# Mutating a minibinder against a YhcG N-terminal domain-containing protein

The target is a YhcG N-terminal domain-containing protein from the Terrabacteria group.

Target sequence: MAQKPIEHADSQREEKVYSSVRETLEVARGKVERAVNSAMVEAYWEIGRQIVEATGERAEYGKHLVEYLAERLTAEYGKGFDYTNLTNMRKFYRAFPILDTLRQELSWSHYRRLMRIPDREQREFYMNAADEERWTVRQLDHQIATFYRERLLSTRSEKRDAIRAEIQRTEPATPADDFIKDP

Starting binder sequence: MDFEILKEDLRDYLYGIMPKDEARKRVERLERGGMEEFIRAFLKKYGYPESSLPTFLRAWDEIAEELA

Computed backbone of the complex, before any changes:
Amino acid sequence: MAQKPIEHADSQREEKVYSSVRETLEVARGKVERAVNSAMVEAYWEIGRQIVEATGERAEYGKHLVEYLAERLTAEYGKGFDYTNLTNMRKFYRAFPILDTLRQELSWSHYRRLMRIPDREQREFYMNAADEERWTVRQLDHQIATFYRERLLSTRSEKRDAIRAEIQRTEPATPADDFIKDP
Amino acid sequence: MDFEILKEDLRDYLYGIMPKDEARKRVERLERGGMEEFIRAFLKKYGYPESSLPTFLRAWDEIAEELA
């Protein structure tokens, strides 16, 4: 074969191989990220389950148990297992009591936003939308905040106070214009 | 938005359920090299704009203090 035709075909083949190899690496890196994320979410769900099951109907014991766990686990694992985060794990389990319904592409940060949606059907709607559309955490924040802001803007002023109170009880993602943004 | 929430996002991405000693070693290693690249990957994954980098650099410093 002539040197020039072999060199051209080889160069295009080399670029195809490089692109294919790079795609393989990106797929593998993505798998690792999802596996770590999945493990974290599953662990937080299980911790929440254990707290709920141990508490039963005993609300005062439930508070004591979380305080006890927070003290011990903060010493061993740090601030990620303080009282607030353990309470979030409990709330997470109550919001999503069936592990198999969780979406593997969603992170703990997604679930921290989703579990604050009080209506179960709306919570499931946003979970499915975030998974199907591959929303980032910020995109999820924006969608939730836009929904509540649109309700507020579309309501006559007499009803606005009730909606604002509902929003204040819910810790939805804040739109970009409500966030503290550094330059 | 609440700085504490942004810090929680970075903390979760950085070490999640990792034991404190391992988290501290990871932070120290990244501070020796690759910290900004790591934070930029976080920004892209979470959808934060590049302009938020200074905020997350501040959050990083607070997280490092928590682990020290």
């Amino acid at each position: 074969m002539a040197q020039k035709p072999i060199e051209h075909a080889d160069s295009q083949r080399e670029e195809k191989v490089y692109s294919s190899v790079r795609e393989t690496l990106e797929v593998a890196r993505g798998k690792v990220e999802r596996a770590v994320n999945s493990a974290m979410v599953e662990a937080y769900w299980e911790i929440g389950r254990q707290i709920v099951e141990a508490t039963g109907e005993r609300a005062e014991y439930g508070k004591h148990l979380v305080e006890y766990l927070a003290e011990r686990l903060t010493a061993e694992y740090g601030k990620g297992f303080d009282y607030t985060n353990l309470t979030n794990m409990r709330k997470f389990y109550r919001a999503f009591p069936i592990l198999d319904t969780l979406r593997q592409e969603l992170s703990w940060s997604h679930y921290r936003r989703l579990m604050r949606i009080p209506d179960r059907e709306q919570r499931e709607f946003y979970m499915n939308a975030a998974d199907e559309e591959r929303w980032t955490v910020r995109q999820l924040d924006h969608q939730i905040a836009t929904f509540y802001r649109e309700r507020l803007l579309s309501t006559r002023s007499e009803k606005r106070d009730a909606i604002r109170a509902e929003i204040q009880r819910t810790e939805p993602a804040t739109p970009a214009d409500d966030f503290i943004k550094d330059p | 938005m609440d700085f504490e929430i942004l810090k929680e996002d970075l903390r979760d991405y950085l070490y999640g359920i990792m034991p404190k000693d391992e988290a501290r070693k990871r932070v120290e290693r990244l501070e020796r090299g690759g910290m900004e690249e790591f934070i930029r990957a976080f920004l892209k994954k979470y959808g934060y704009p590049e302009s938020s980098l200074p905020t997350f650099l501040r959050a990083w410093d607070e997280i490092a203090e928590e682990l020290a």

Every structure and outcome here is a computed prediction, with nothing measured in a lab.

## S51A

Ser51, in the binder's fourth helix, makes no steady contact with the target. Is S51A a gain or a loss for binding?

It is a predicted loss, so the starting design remains the reference, the best design so far. Alanine makes no steady contact either, and the contacts do not explain the result.

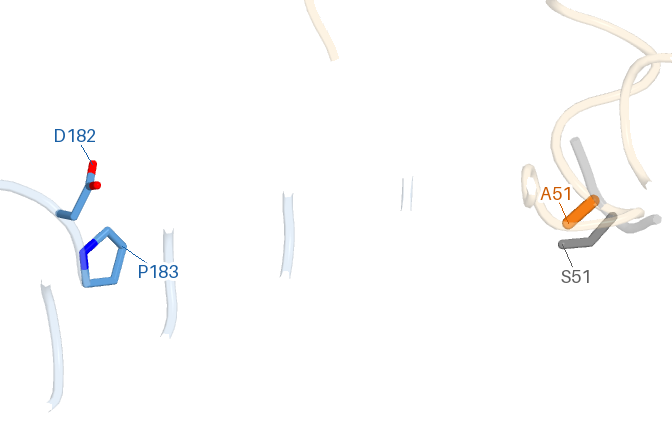
S51A is shown with target Asp182 and Pro183, with the old side chain gray, the new one orange and target residues blue. Dashes in these pictures mark polar contacts in a single prediction; the text follows the consensus of the predictions, so the two can differ.

## Y13F

Tyr13, in the binder's first helix, only grazes target Glu33. Will the target be bound less tightly after Y13F?

Yes, far less tightly in the prediction, and the variant cannot be placed reliably on the target. Phenylalanine lacks only the hydroxyl, so that group may matter more than its faint contact suggests, perhaps for the binder's own fold.

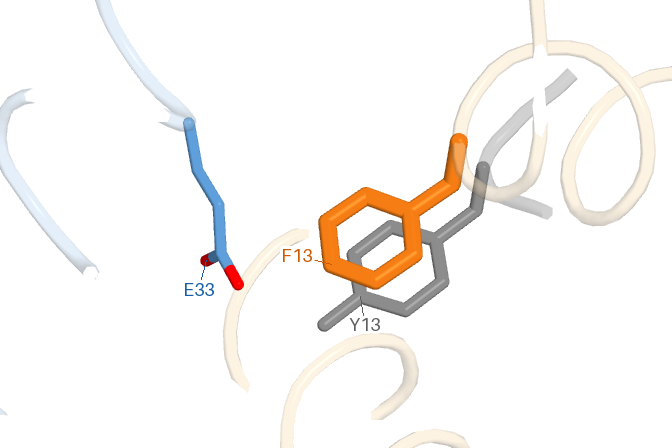
Y13F is shown with target Glu33.

## Y46F

Tyr46, in the binder's third helix, rests against target Val137 and makes backbone hydrogen bonds with target Thr136 and Arg138. Does Y46F enhance affinity over the reference?

Yes, predicted affinity rises, and this variant becomes the reference. Phe46 keeps those contacts, adds packing against target Ser109 and gains a backbone hydrogen bond with Val137. Without its hydroxyl, the ring probably settles more comfortably on this patch.

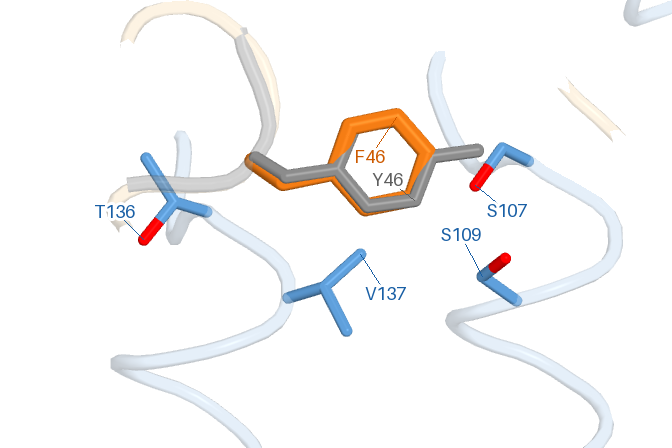
Y46F is shown with target Ser107, Ser109, Thr136 and Val137.

## E8D

Glu8, in the binder's first helix, forms a salt bridge with target Arg112. Is it true that the E8D variant binds more poorly than the reference?

Yes, it is predicted to bind much more poorly. Asp8 hardly reaches Arg112, and the binder shifts on the target. Aspartate keeps the charge but is one carbon shorter, which suggests that reach matters here.

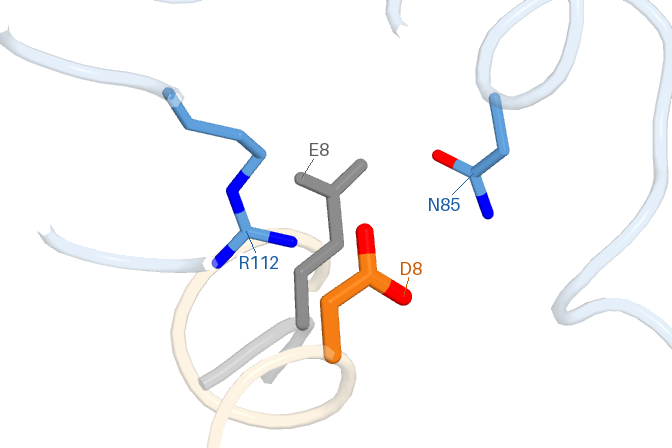
E8D is shown with target Asn85 and Arg112.

## I17V + V27I

Ile17, in a binder loop, nestles against target Met40, Tyr44 and Phe81, while Val27, in the binder's second helix, has no lasting target contact. Does I17V + V27I disrupt association?

Yes, modelled association suffers badly. Val17 touches the same three residues, Ile27 stays off the interface, and binder Lys20 gains packing against target Glu76. Valine may fill the hydrophobic patch less well, or isoleucine may crowd the binder's fold, but the two effects cannot be separated.

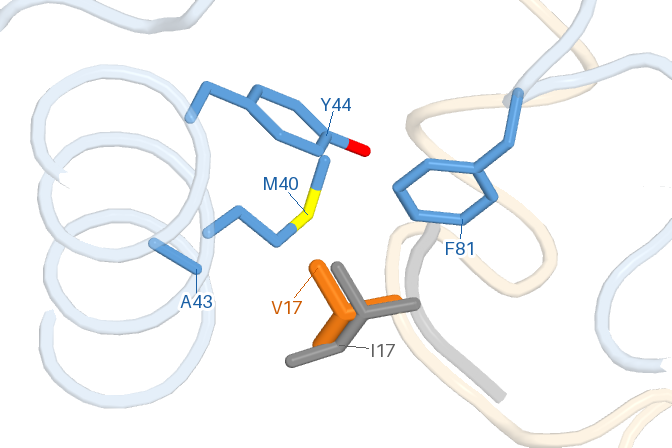
I17V is shown with target Met40, Ala43, Tyr44 and Phe81.

## S51D

In the current reference, Ser51 of the binder's fourth helix just brushes target Lys181. Is S51D something I would regret ordering?

No, predicted binding improves, and S51D joins Y46F in the reference. Asp51 has no steady target contact, so no direct interaction explains the gain. Serine and aspartate both suit the start of a helix, which could be why each fares better here than alanine.

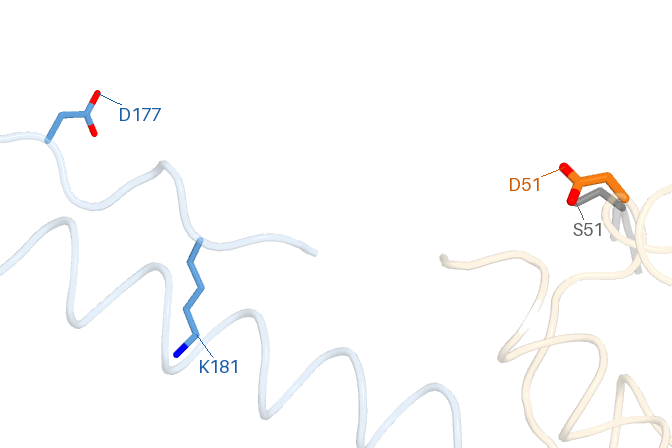
S51D is shown with target Asp177 and Lys181.

## E66H

Glu66, in the binder's fourth helix, lies against target Lys79. Would you call E66H a gain or a loss?

It is a large predicted loss, with no dependable bound arrangement. Histidine is mostly neutral, so the likely cost is the loss of a negative charge beside that lysine.

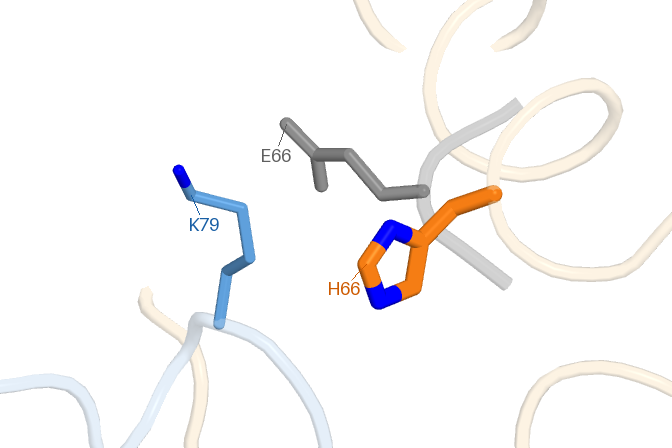
E66H, laid onto the reference's pose, is shown with target Lys79.

## R11L + F46V

Arg11, in the binder's first helix, leans on target Lys79. Binder Phe46 sits against target Ser109 and Val137, with backbone hydrogen bonds to Thr136 and Arg138. Will the target be held less tightly after R11L + F46V?

Yes, the computed hold is far weaker, and the binder's position is too uncertain to assign contacts. Leucine lacks arginine's reach and charge, and valine lacks the ring. Either could be responsible, and this variant alone cannot tell them apart.

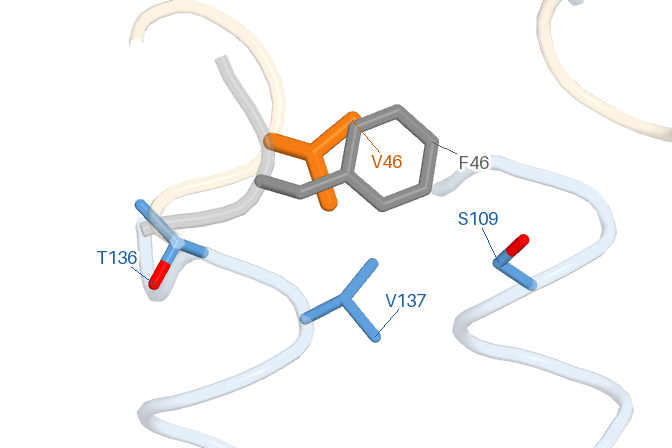
F46V, from the double variant laid onto the reference's pose, is shown with target Ser109, Thr136 and Val137.

## M1D

Met1, at the binder's N-terminus, rests on target Asp141. Does the M1D variant show higher affinity than the reference?

No, expected affinity drops sharply, and no trustworthy pose emerges. The mutation would put one carboxylate beside another while removing methionine's packing, and both changes may contribute.

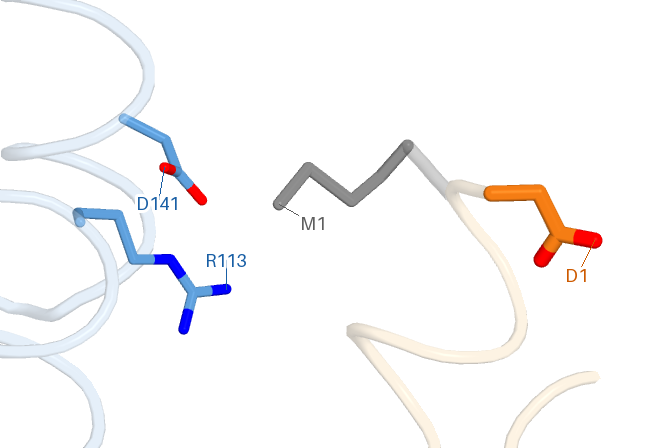
M1D, overlaid on the reference's pose, is shown with target Arg113 and Asp141.

## D9I

Asp9, in the binder's first helix, hydrogen-bonds to target Ser109 and forms salt bridges with target Arg112 and Arg113. Is it fair to say that the D9I variant binds more poorly?

Yes, far more poorly by prediction, with no reliable placement on the target. Isoleucine can neither pair with the arginines nor accept a side-chain hydrogen bond, so it probably removes a polar anchor.

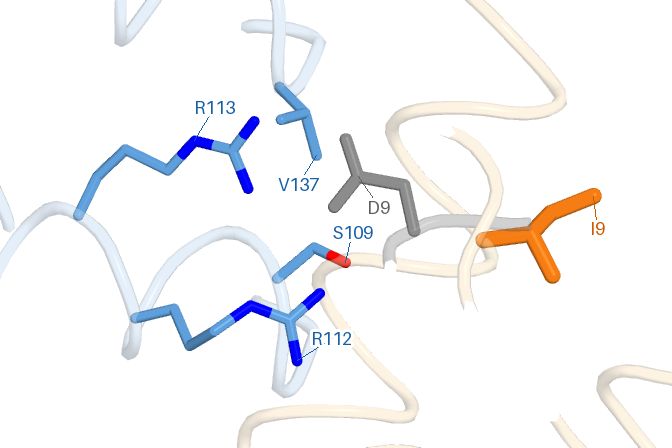
D9I, laid onto the reference's pose, is shown with target Ser109, Arg112, Arg113 and Val137.

## Y15R

Tyr15, in the binder's first helix, skims the target from Tyr77 through Gly80. Does Y15R disrupt the binder's association with the target?

Yes, predicted association is severely disrupted, and the binding geometry becomes uncertain. Such light contacts explain little, although a new positive charge near target Lys79 could be repelled.

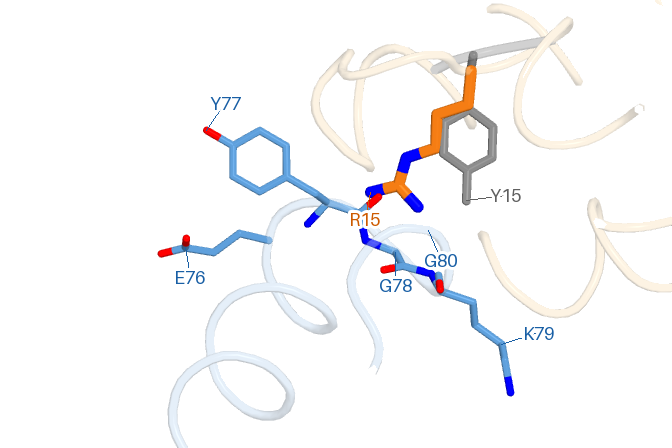
Y15R, overlaid on the reference's pose, is shown with target Glu76 through Gly80.

## F46V

Binder Phe46 lies against target Ser109 and Val137 and makes backbone hydrogen bonds with Thr136 and Arg138. Would I regret ordering F46V by itself?

Probably, since computed binding gets much worse and no convincing complex forms. This mutation is thus damaging without R11L, whose own effect remains unknown. Small, branched valine likely cannot cover the ring's footprint, and it may unsettle the helix that positions those hydrogen bonds.

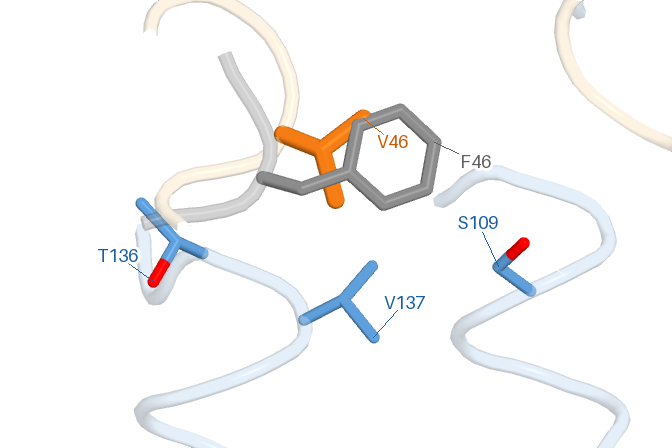
F46V alone, laid onto the reference's pose, is shown with target Ser109, Thr136 and Val137.

## D9F

Binder Asp9 ties together target Ser109, Arg112 and Arg113. Is D9F a gain or a loss for binding?

The prediction is a heavy loss, and the binder finds no clear position. An aromatic ring can stack against arginine, but here that seems no substitute for a compact, charged carboxylate.

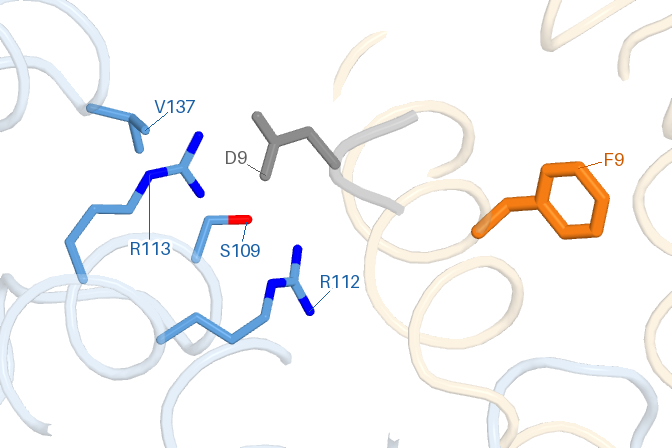
D9F, overlaid on the reference's pose, is shown with target Ser109, Arg112, Arg113 and Val137.

## Y48Q

Tyr48, in the loop after the binder's third helix, presses against target Arg138. Will binding be less tight after Y48Q?

Yes, it is modelled as less tight. Gln48 makes only glancing contact with Arg138, and binder Phe46 loses its backbone hydrogen bond to target Thr136. The tyrosine ring may both give the arginine a broad surface and steady the neighbouring backbone.

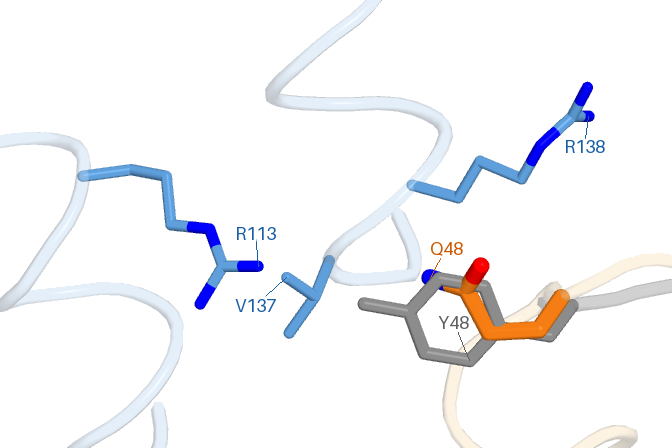
Y48Q is shown with target Arg113, Val137 and Arg138.

## Y15V + I17M

Binder Tyr15 lightly touches target Tyr77 through Gly80, and binder Ile17 sits against target Met40, Tyr44 and Phe81. Does Y15V + I17M enhance affinity over the reference?

Yes, predicted affinity is enhanced, and both mutations enter the reference. Val15 has no steady target contact, Met17 keeps Met40 and Tyr44 but not Phe81, and binder Asp12 gains a hydrogen bond to target Ser109. Flexible methionine, the smaller valine or both may let the first helix seat better, but neither can be credited alone.

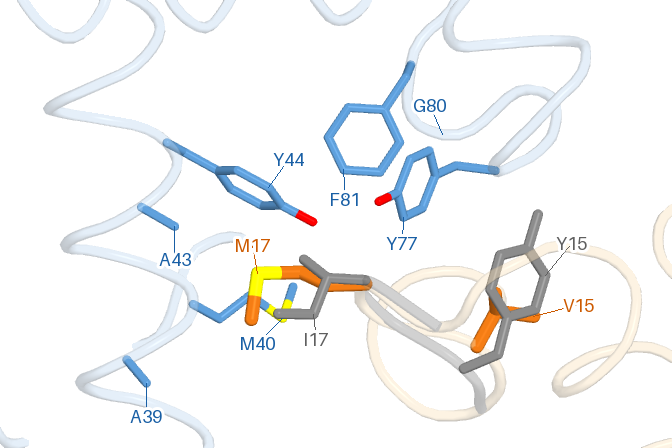
Y15V + I17M is shown with target residues including Met40, Tyr44, Tyr77 and Phe81.

## D9E + P19T

Binder Asp9 bonds with target Ser109, Arg112 and Arg113, while Pro19, in a binder loop, rests on target Tyr77. Is it true that the D9E + P19T variant binds more poorly than the reference?

Yes, its predicted binding is much poorer. Thr19 still meets Tyr77. Glu9 keeps the salt bridge to Arg113 but loses the one to Arg112, and it touches Ser109 without a hydrogen bond. Binder Asp12 also loses its bond to Ser109, binder Met1 leaves target Asp141, and binder Glu8 comes close to the like-charged target Asp82. The longer acid plausibly upsets the polar network, though losing proline's rigidity could also matter.

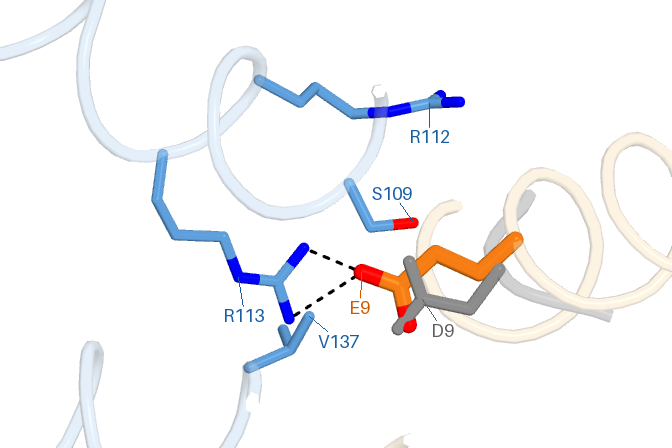
D9E is shown with target Ser109, Arg112, Arg113 and Val137.

## D9E + F46Y

Binder Asp9 engages target Ser109, Arg112 and Arg113, and binder Phe46 meets target Ser109 and Thr136 through Arg138. Does D9E + F46Y disrupt association?

Yes, computed association is greatly weakened, and the reference stands. Tyr46 keeps the phenylalanine's contacts, and binder Gly47 gains a backbone hydrogen bond to Arg138. Glu9 again retains Arg113 while losing the Arg112 salt bridge and the Ser109 hydrogen bond, and binder Met1 and Asp12 lose the same contacts as before. The repeated pattern points toward D9E, but that mutation is not tested alone, and F46Y undoes an earlier gain.

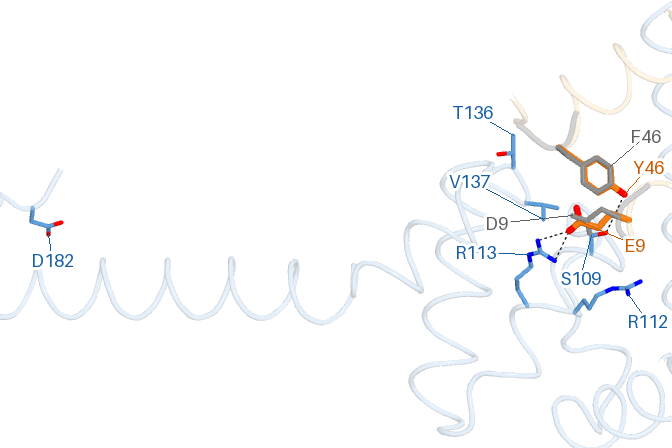
D9E + F46Y is shown with target residues including Ser109, Arg112, Arg113, Thr136 and Val137.

## Which design comes out best?

The best design carries Y15V + I17M + Y46F + S51D. It is predicted to bind far better than the starting design, and its interface is modelled with confidence.

Final binder sequence: MDFEILKEDLRDYLVGMMPKDEARKRVERLERGGMEEFIRAFLKKFGYPEDSLPTFLRAWDEIAEELA

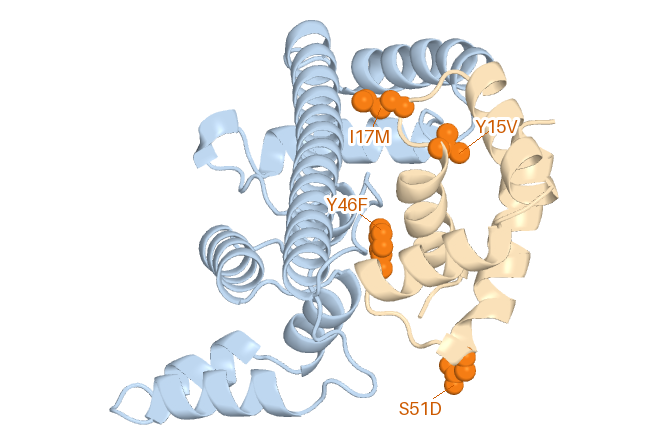
The whole final complex is shown with the target pale blue, the binder pale orange and the side chains that differ from the start as orange spheres.

## What does this target want from a binder?

The predictions favor acids of particular lengths on the binder's first helix, facing target Ser109, Arg112 and Arg113. Binder Asp9 engages all three, and every variant replacing it fares far worse. In the final design, binder Asp12 also bonds with Ser109 and Arg112, while position 8, which prefers glutamate to aspartate, hydrogen-bonds to target Asn85.

They also favor aromatic rings beside target Thr136 through Arg138: phenylalanine over tyrosine or valine at binder position 46, and tyrosine over glutamine at 48. Target Met40 and Tyr44 take a hydrophobic side chain from binder position 17, with methionine doing well when paired with Val15. At the edges, the predictions support keeping binder Met1, Tyr13 and Glu66 and placing aspartate at 51, although contacts say little about why 13 and 51 matter.

The changes they disfavor are hydrophobic replacements for binder Asp9, loss of the rings at 46 and 48, an acid beside target Asp141, and adding positive charge or removing negative charge near target Lys79.